Target, a DUF2283 domain-containing protein from Actinomycetota (possibly just one domain of it): MTLTLGGITFDRVVYDADGDVLYLHVGDPSTAVEFEGVPEGHHVRYAVDGSLVGITLLSPKWLLEHDGEIVLTLPERTIRATDLRPVLAAV

Starting binder, a nanobody (VHH): QVQLVESGGGLVQVGGSLRLSCVVSGSDFSSYEVGWYRQAPGKRREMVADILSNGNALYAGSVKGRFTISRDNAKKTSYLQMNNVKPEDTGVYYCRLENWEPYWGQGTQVTVSS

Computed backbone of the complex, before any changes:
């Protein structure tokens, strides 16, 4: 399963329904050497070359139900997701 | 299969210290990030600290300077050292392996009393 957000295609997509956490990665997670929290409470992960290789979305089902969208504010762009139902229902 | 067991929770006085442990089995622990999260009643689960396989750590602003996450790959264990605890630190604390092993443990209760 793949998912494209913010112009990035994640080839590893895992939703943990018990915790309401969605994990997105490009390739091997061990390539991440840095991570940071965004203002919205999610995490992003960067490889050594500065490329974004991972996103952890906290409470995505709750946010979509409550707010209608999920927003991640990054220094260079803002990522918005409004429909993740296929991914969230796959659990 | 991956199993995660949190321990070390309990009652602690404001300003006190507590050390939580997360023992992992069934995985190559050294290859994974370990995240610590907490959940207070009626609130959504929130990140507390996260430690990469290379040892780099991220902390929530509310705990930075008070909590320290560490890992011992030989024991397949992550630790969360909680110092100078506050009432808002009360909750169930969970660990998890990031991304490849999206399991939560059962959690360990931390209760901060005045």
């Amino acid at each position: 399963m793949t998912l494209t957000l913010g112009g990035i295609t994640f080839d590893r997509v895992v939703y943990d329904a018990d915790g309401d956490v969605l994990y997105l990665h490009v390739g091997d997670p061990s390539t991440a050497v840095e991570f940071e929290g965004v203002p919205e409470g999610h995490h992003v992960r960067y490889a050594v070359d500065g490329s974004l290789v991972g996103i952890t979305l906290l409470s995505p089902k709750w946010l979509l139900e409550h707010d209608g969208e999920i927003v991640l504010t990054l220094p260079e762009r803002t990522i918005r997701a409004t429909d993740l139902r296929p991914v969230l229902a796959a659990v | 299969q991956v199993q995660l067991v949190e321990s070390g929770g309990g009652l602690v006085q404001v300003g006190g210290s507590l050390r939580l442990s997360c023992v992992v089995s069934g995985s190559d622990f050294s290859s994974y990030e370990v995240g610590w999260y907490r959940q207070a009643p009626g609130k959504r689960r929130e990140m507390v600290a996260d430690i990469l396989s290379n040892g780099n750590a991220l902390y929530a602003g509310s705990v930075k300077g008070r909590f320290t996450i560490s890992r011992d790959n030989a024991k397949k264990t992550s630790y969360l050292q909680m110092n100078n605890v506050k009432p808002e630190d009360t909750g169930v604390y969970y660990c998890r392996l990031e991304n490849w092993e999206p399991y939560w443990g059962q959690g360990t209760q931390v209760t901060v009393s005045s």

The site lies mostly on the target's strands. It mixes hydrophobic and aromatic side chains (Val21, Tyr23, Val33, Phe35) with polar and charged ones (Asp16, Glu36, His43, Arg45). The nanobody's CDR2 covers target Phe35, its CDR3 reaches across Tyr23 toward Pro29, and several framework residues also make contact. Binder Glu33, Asp50 and Glu98 form salt bridges with target Arg45.

Residues are numbered sequentially along each chain, not by an antibody scheme. All structures and changes in binding described here are predictions, not measurements.

## Mutant 1: Glu33Tyr + Asn56Ser

Glu33Tyr + Asn56Ser leaves predicted affinity about the same. In CDR1, Tyr33 gives up the salt bridge to target Arg45 but still rests against that residue, and it adds packing and a backbone hydrogen bond with target Pro29. In CDR2, the shorter Ser56 loses the hydrogen bond to the backbone of target Val33, which binder Asn54 now supplies. Gains and losses may simply cancel, and the starting design is kept.

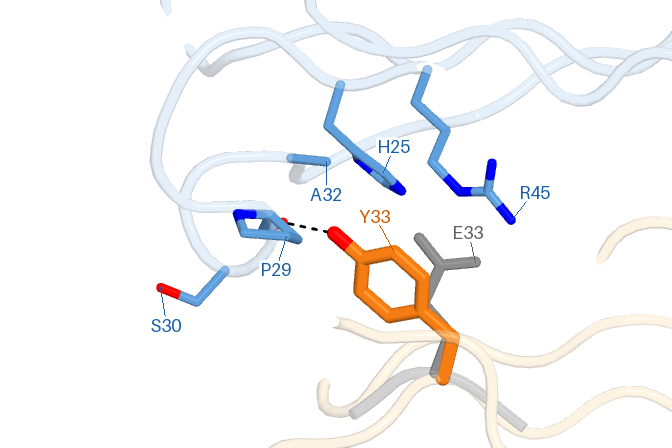
Glu33Tyr near target Pro29 and Arg45, with the old side chain in gray, the new one in orange and target residues in blue. The close-ups each come from a single predicted structure, whose polar contacts are dashed; only those that persist from model to model count as bonds in the text.

## Mutant 2: Asp50Lys + Arg96Asn

Asp50Lys + Arg96Asn ranks level with the starting design and is not kept. Reversing the charge at CDR2 position 50 removes a salt bridge to target Arg45, but the lysine stays against Phe35 and hydrogen-bonds to His43. In CDR3, Asn96 loses arginine's salt bridge to target Asp16 and its hydrogen bond to Tyr23. Either the new contact compensates, or these bridges contribute little, as is common when water competes for the charges.

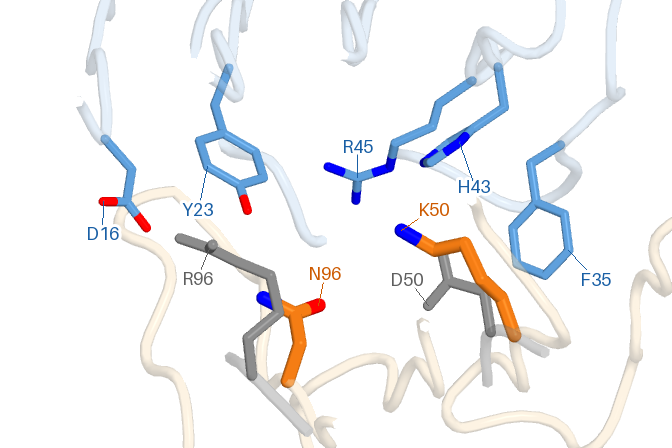
Asp50Lys + Arg96Asn with target Asp16, Tyr23, Phe35, His43 and Arg45.

## Mutant 3: Leu52Glu + Arg96Ser

Leu52Glu + Arg96Ser is expected to reduce affinity and is dropped. The mutant cannot be placed reliably on the target, so only the old contacts offer clues. Leu52 in CDR2 lay against target Val33 and Phe35, a hydrophobic patch poorly suited to a carboxylate. Since losing binder Arg96 was tolerated in mutant 2, suspicion falls on the glutamate, although the two changes are not separated.

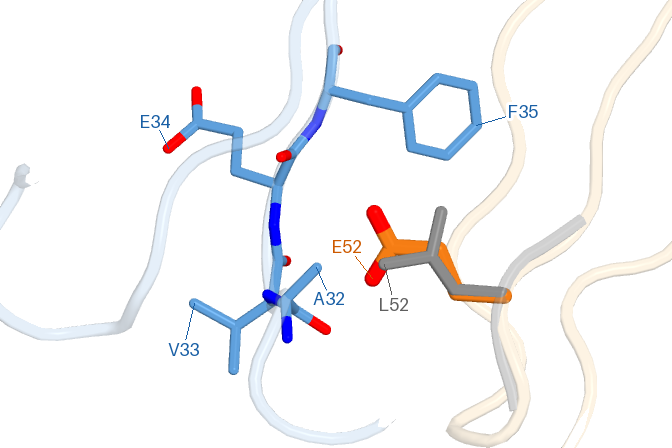
Leu52Glu laid onto the earlier pose, beside target Val33, Glu34 and Phe35.

## Mutant 4: Ser53Lys + Leu58Val

With Ser53Lys + Leu58Val, both in CDR2, predicted affinity is essentially unchanged. Lys53 only grazes target Ser30, from a position that had no steady contact. The smaller Val58 keeps target Phe35 but lets go of Glu36, while binder Leu52 and Asn56 pick up contacts with target Glu34. This looks like an even exchange, and neither change is retained.

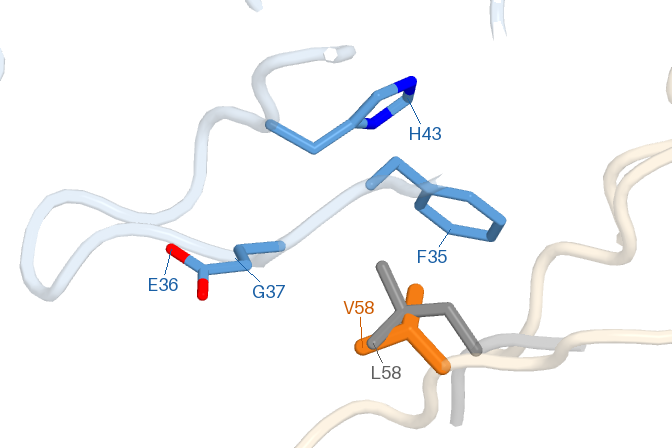
Leu58Val with target Phe35, Glu36, Gly37 and His43.

## Mutant 5: Ala57Gly + Leu58Thr

Ala57Gly + Leu58Thr is predicted neither to stabilize nor to destabilize the complex. Binder Ala57 hardly reached target Phe35, so glycine has little contact to lose. Thr58, like the similarly shaped valine, holds on to target Phe35 but not Glu36. A smaller branched side chain seems acceptable here in the starting design, which remains the best so far.

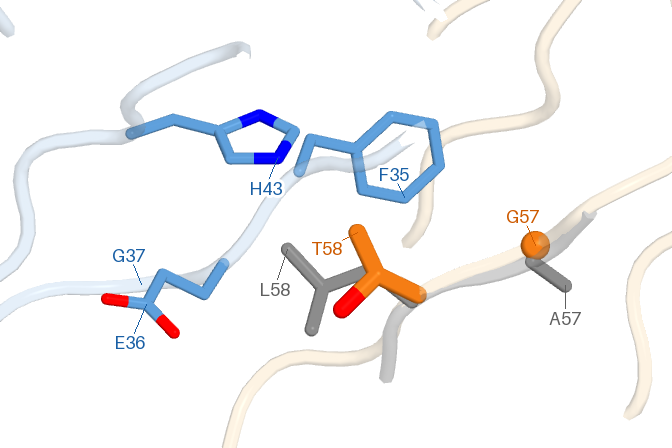
Ala57Gly + Leu58Thr near target Phe35, Glu36 and His43.

## Mutant 6: Ile51Tyr + Leu58Asn

Ile51Tyr + Leu58Asn ranks worse and is set aside. No dependable pose emerges. Polar asparagine may replace leucine poorly against target Phe35 and Glu36. Binder Ile51 had only marginal contact with Phe35, and this position usually faces into a nanobody's fold, so a bulky tyrosine could also distort CDR2.

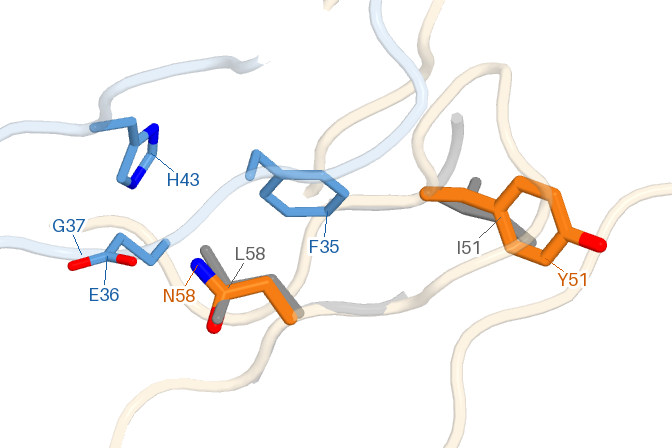
Ile51Tyr + Leu58Asn laid onto the earlier pose, with target Phe35, Glu36 and His43.

## Mutant 7: Ser31Ala + Glu98Arg

Predicted affinity is lower for Ser31Ala + Glu98Arg, so the starting design stays. Ser31 in CDR1 had no lasting contact, whereas Glu98 in CDR3 lay against target Tyr23 and paired with Arg45. An arginine there would bring two positive charges together. Repulsion is a plausible cause, but the mutant's pose is too uncertain to confirm it.

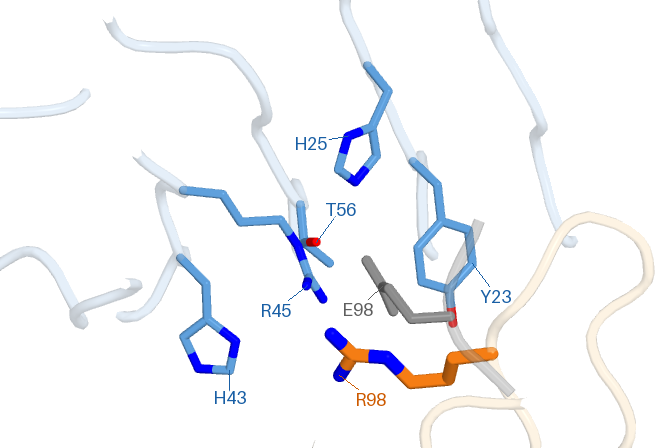
Glu98Arg with target Tyr23, His25, His43 and Arg45.

## Mutant 8: Leu52Asn + Ser53Asn

Leu52Asn + Ser53Asn makes no appreciable difference to predicted affinity and is not adopted. Asn52 stays against target Phe35 while losing Val33, and binder position 53 still has no regular partner. Position 52 can evidently take a neutral polar residue. If glutamate there was the problem in mutant 3, its charge is a likelier reason than polarity alone.

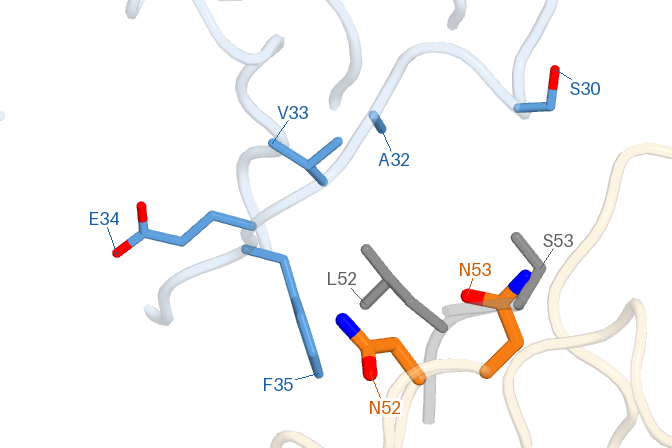
Leu52Asn + Ser53Asn near target Ser30, Val33 and Phe35.

## Mutant 9: Leu52Phe + Asn56Lys

Leu52Phe + Asn56Lys is expected to enhance affinity and becomes the best design so far. Phe52 gives up target Val33 and sets an aromatic ring against Phe35. Lys56 trades the hydrogen bond to the backbone of target Val33 for one to the backbone of Phe35, and its long, positive side chain forms a salt bridge with Glu36.

Both changes suit a strand that displays an aromatic residue next to an acidic one, and neither can be credited alone. The gain comes even though binder Arg96 loses its bridge to target Asp16.

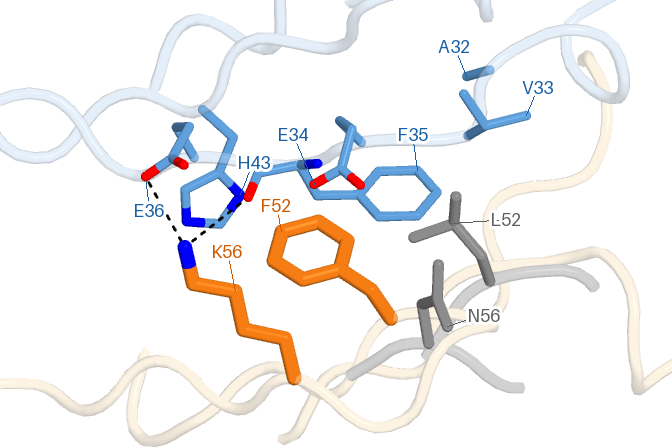
Leu52Phe + Asn56Lys with target Val33, Phe35, Glu36 and His43.

## Mutant 10: Phe52Met + Pro102Leu

Phe52Met + Pro102Leu ranks about the same as mutant 9, which is kept. Flexible Met52 spreads over target Val33, Glu34 and Phe35. In CDR3, Leu102 retains target Val14 and Asp16 but loses Tyr23. Meanwhile binder Arg96 regains its bridge to Asp16, and binder Lys56 loses its bridge to Glu36. In this combination, position 52 does not appear to need an aromatic ring.

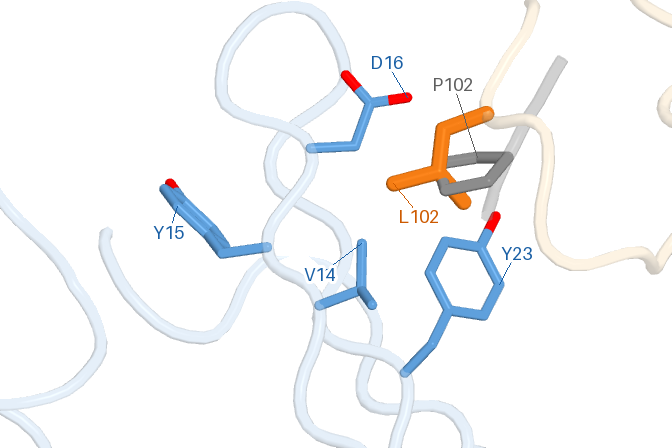
Pro102Leu beside target Val14, Asp16 and Tyr23.

## Mutant 11: Asn54His + Leu58Val

Asn54His + Leu58Val is predicted to destabilize the complex greatly and is discarded. In the best design so far, CDR2 residues Asn54 and Leu58 rest on target Phe35 and His43, respectively. The mutant has no trustworthy pose. Val58 was tolerated in mutant 4, hinting that the larger His54 crowds Phe35. However, position 58 has since changed partners, so valine may no longer be harmless.

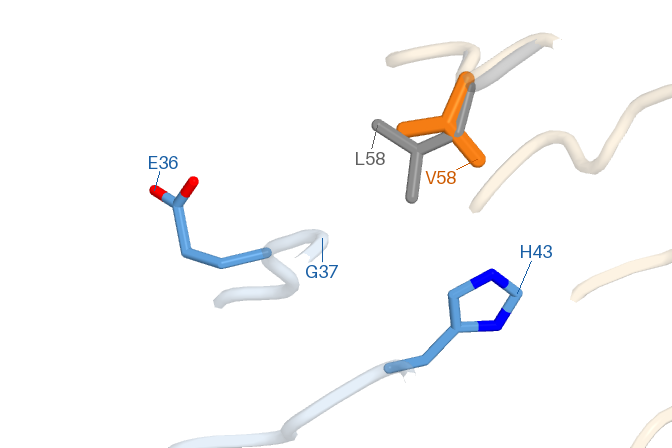
Leu58Val laid onto the earlier pose, near target Glu36, Gly37 and His43.

## Mutant 12: Asp50Lys + Lys56Phe

For Asp50Lys + Lys56Phe, predicted affinity is far lower, and mutant 9 stands. The new contacts are uncertain, but a phenylalanine side chain can form neither the salt bridge to target Glu36 nor the hydrogen bond to the Phe35 backbone. Lys50 was tolerated in mutant 2, yet here it replaces an aspartate hydrogen-bonded to target His43, so both changes may contribute.

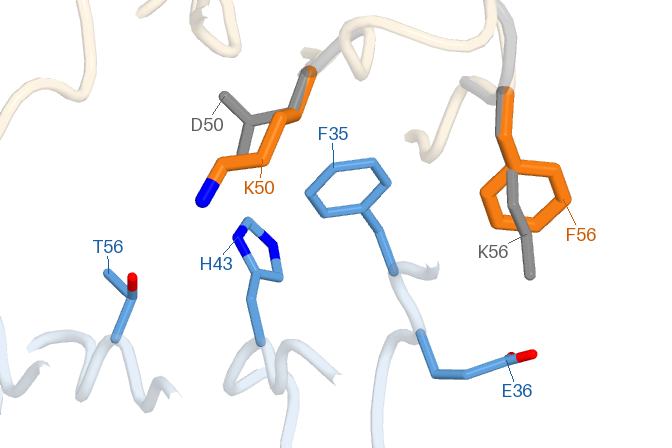
Asp50Lys + Lys56Phe laid onto the earlier pose, with target Phe35, Glu36 and His43.

## Mutant 13: Ser53Thr + Trp100Gly

Ser53Thr + Trp100Gly ranks far better than mutant 9, and both changes are carried forward. Thr53, like serine, only brushes target Phe35. In CDR3, Trp100 lay against target Arg12 and Pro29, whereas glycine merely skims Val14 and Tyr23.

The nanobody shifts on the target. Its Tyr37 now meets target Val21, its Lys56 lies along Phe35, and its Arg96 pairs with Asp16 again. In exchange, binder Glu98 loses its bridge to target Arg45, and target Tyr23 loses a hydrogen bond from Arg96 and packing from Pro102. Removing the bulky indole may let the binder settle into a better fit, though a contribution from Thr53 cannot be excluded.

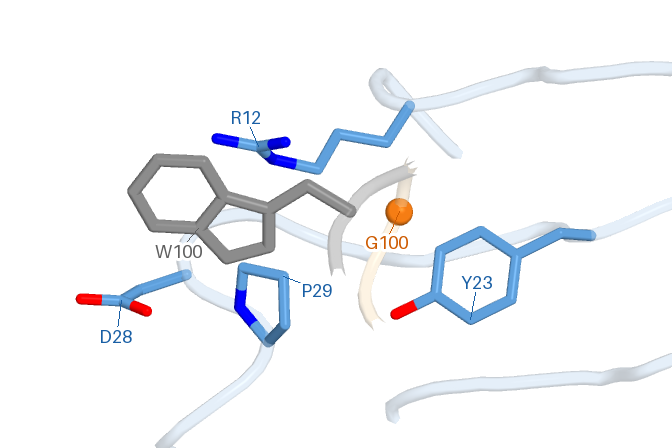
Trp100Gly with target Arg12, Tyr23, Asp28 and Pro29.

## Mutant 14: Asp50Asn + Glu101Thr

Asp50Asn + Glu101Thr has higher predicted affinity than mutant 13 and replaces it as the best design so far. Asn50 still lies against target His43 but no longer hydrogen-bonds to it. CDR3 position 101 has no steady contact before or after, and binder Glu33 loses its bridge to target Arg45. The contacts do not explain the gain. One possibility is that shedding two negative charges suits a site with many acidic residues.

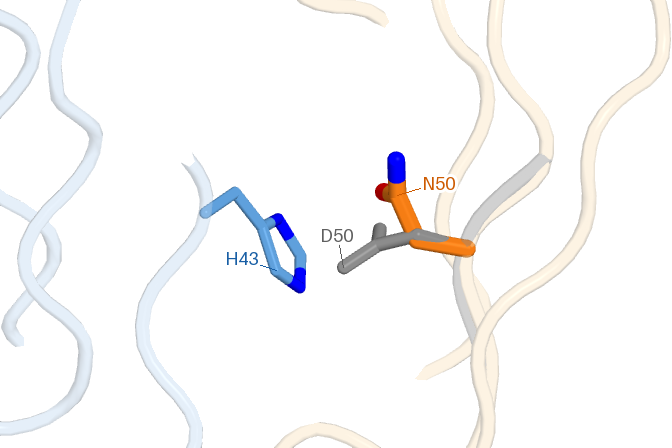
Asp50Asn beside target His43.

## Mutant 15: Leu58Glu + Gly100Arg

Leu58Glu + Gly100Arg is expected to reduce affinity sharply and is not kept. With no reliable pose, the reasons are tentative. Binder Leu58 covered target Gly37 and His43, and glutamate would put a negative charge near target Glu36. Arg100 restores bulk where its removal accompanied a large gain, which could obstruct the shifted fit.

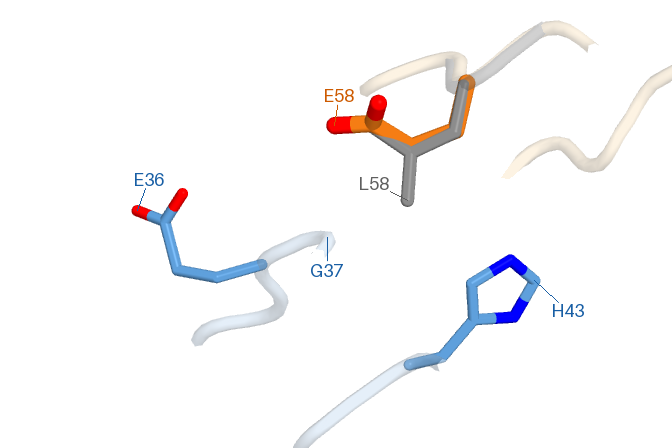
Leu58Glu laid onto the earlier pose, with target Glu36, Gly37 and His43.

## Mutant 16: Glu33Pro + Phe52Ser

Glu33Pro + Phe52Ser ranks far worse than mutant 14 and is dropped. Binder Glu33 made only glancing contact with target His43 and Arg45, while Phe52 spanned Phe35 and His43. The pose shifts, and both new residues touch Phe35, but neither Ser52 nor binder Asn50 packs against His43. Binder Tyr37 also leaves target Val21.

New contacts, including binder Met47 on His43, apparently do not make up for this. Serine may be too small to span both target rings, and proline may strain CDR1.

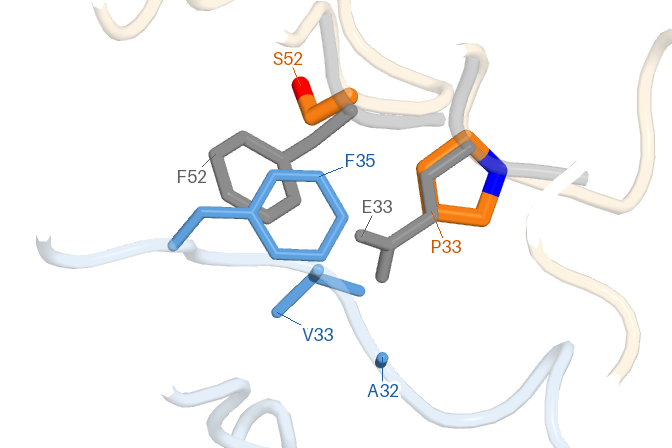
Glu33Pro + Phe52Ser with the old binder laid onto the new pose, near target Ala32, Val33 and Phe35.

## The final design and what the target favors

The best design overall is mutant 14: QVQLVESGGGLVQVGGSLRLSCVVSGSDFSSYEVGWYRQAPGKRREMVANIFTNGKALYAGSVKGRFTISRDNAKKTSYLQMNNVKPEDTGVYYCRLENGTPYWGQGTQVTVSS

It carries Asp50Asn + Leu52Phe + Ser53Thr + Asn56Lys + Trp100Gly + Glu101Thr. Its predicted affinity is far higher than that of the starting design, and its interface is modelled with confidence.

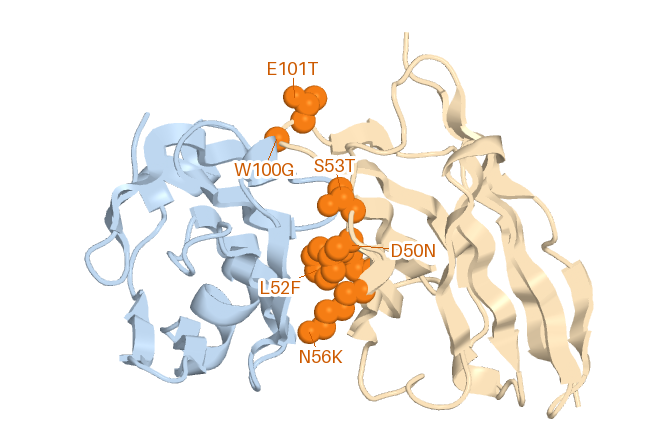
The final complex, with the target in pale blue, the binder in pale orange and the side chains that differ from the start as orange spheres.

The predictions favor a CDR2 that covers target Phe35 and His43. This means a sizeable hydrophobic residue at binder position 52 (phenylalanine, or possibly methionine), a lysine at 56 to reach target Glu36 and the Phe35 backbone, asparagines at 50 and 54, and leucine at 58.

Across the rest of the site, binder Arg96, Pro102 and Trp104 gather around target Asp16, and binder Glu98 rests on Tyr23. Framework residues Tyr37, Arg44 and Met47 meet target Val21, Ser59 and Leu58, respectively, though they were never varied. In CDR3, the preferred combination has glycine at 100 and an uncharged residue at 101. The original salt bridges to target Arg45 appear dispensable.

The predictions argue against negative charge at binder positions 52 and 58, arginine at 98 or 100, bulkier rings at 51, 54 and 56, and serine at 52 together with proline at 33. Because every change was made as part of a pair, each of these preferences is an inference that may depend on the surrounding sequence.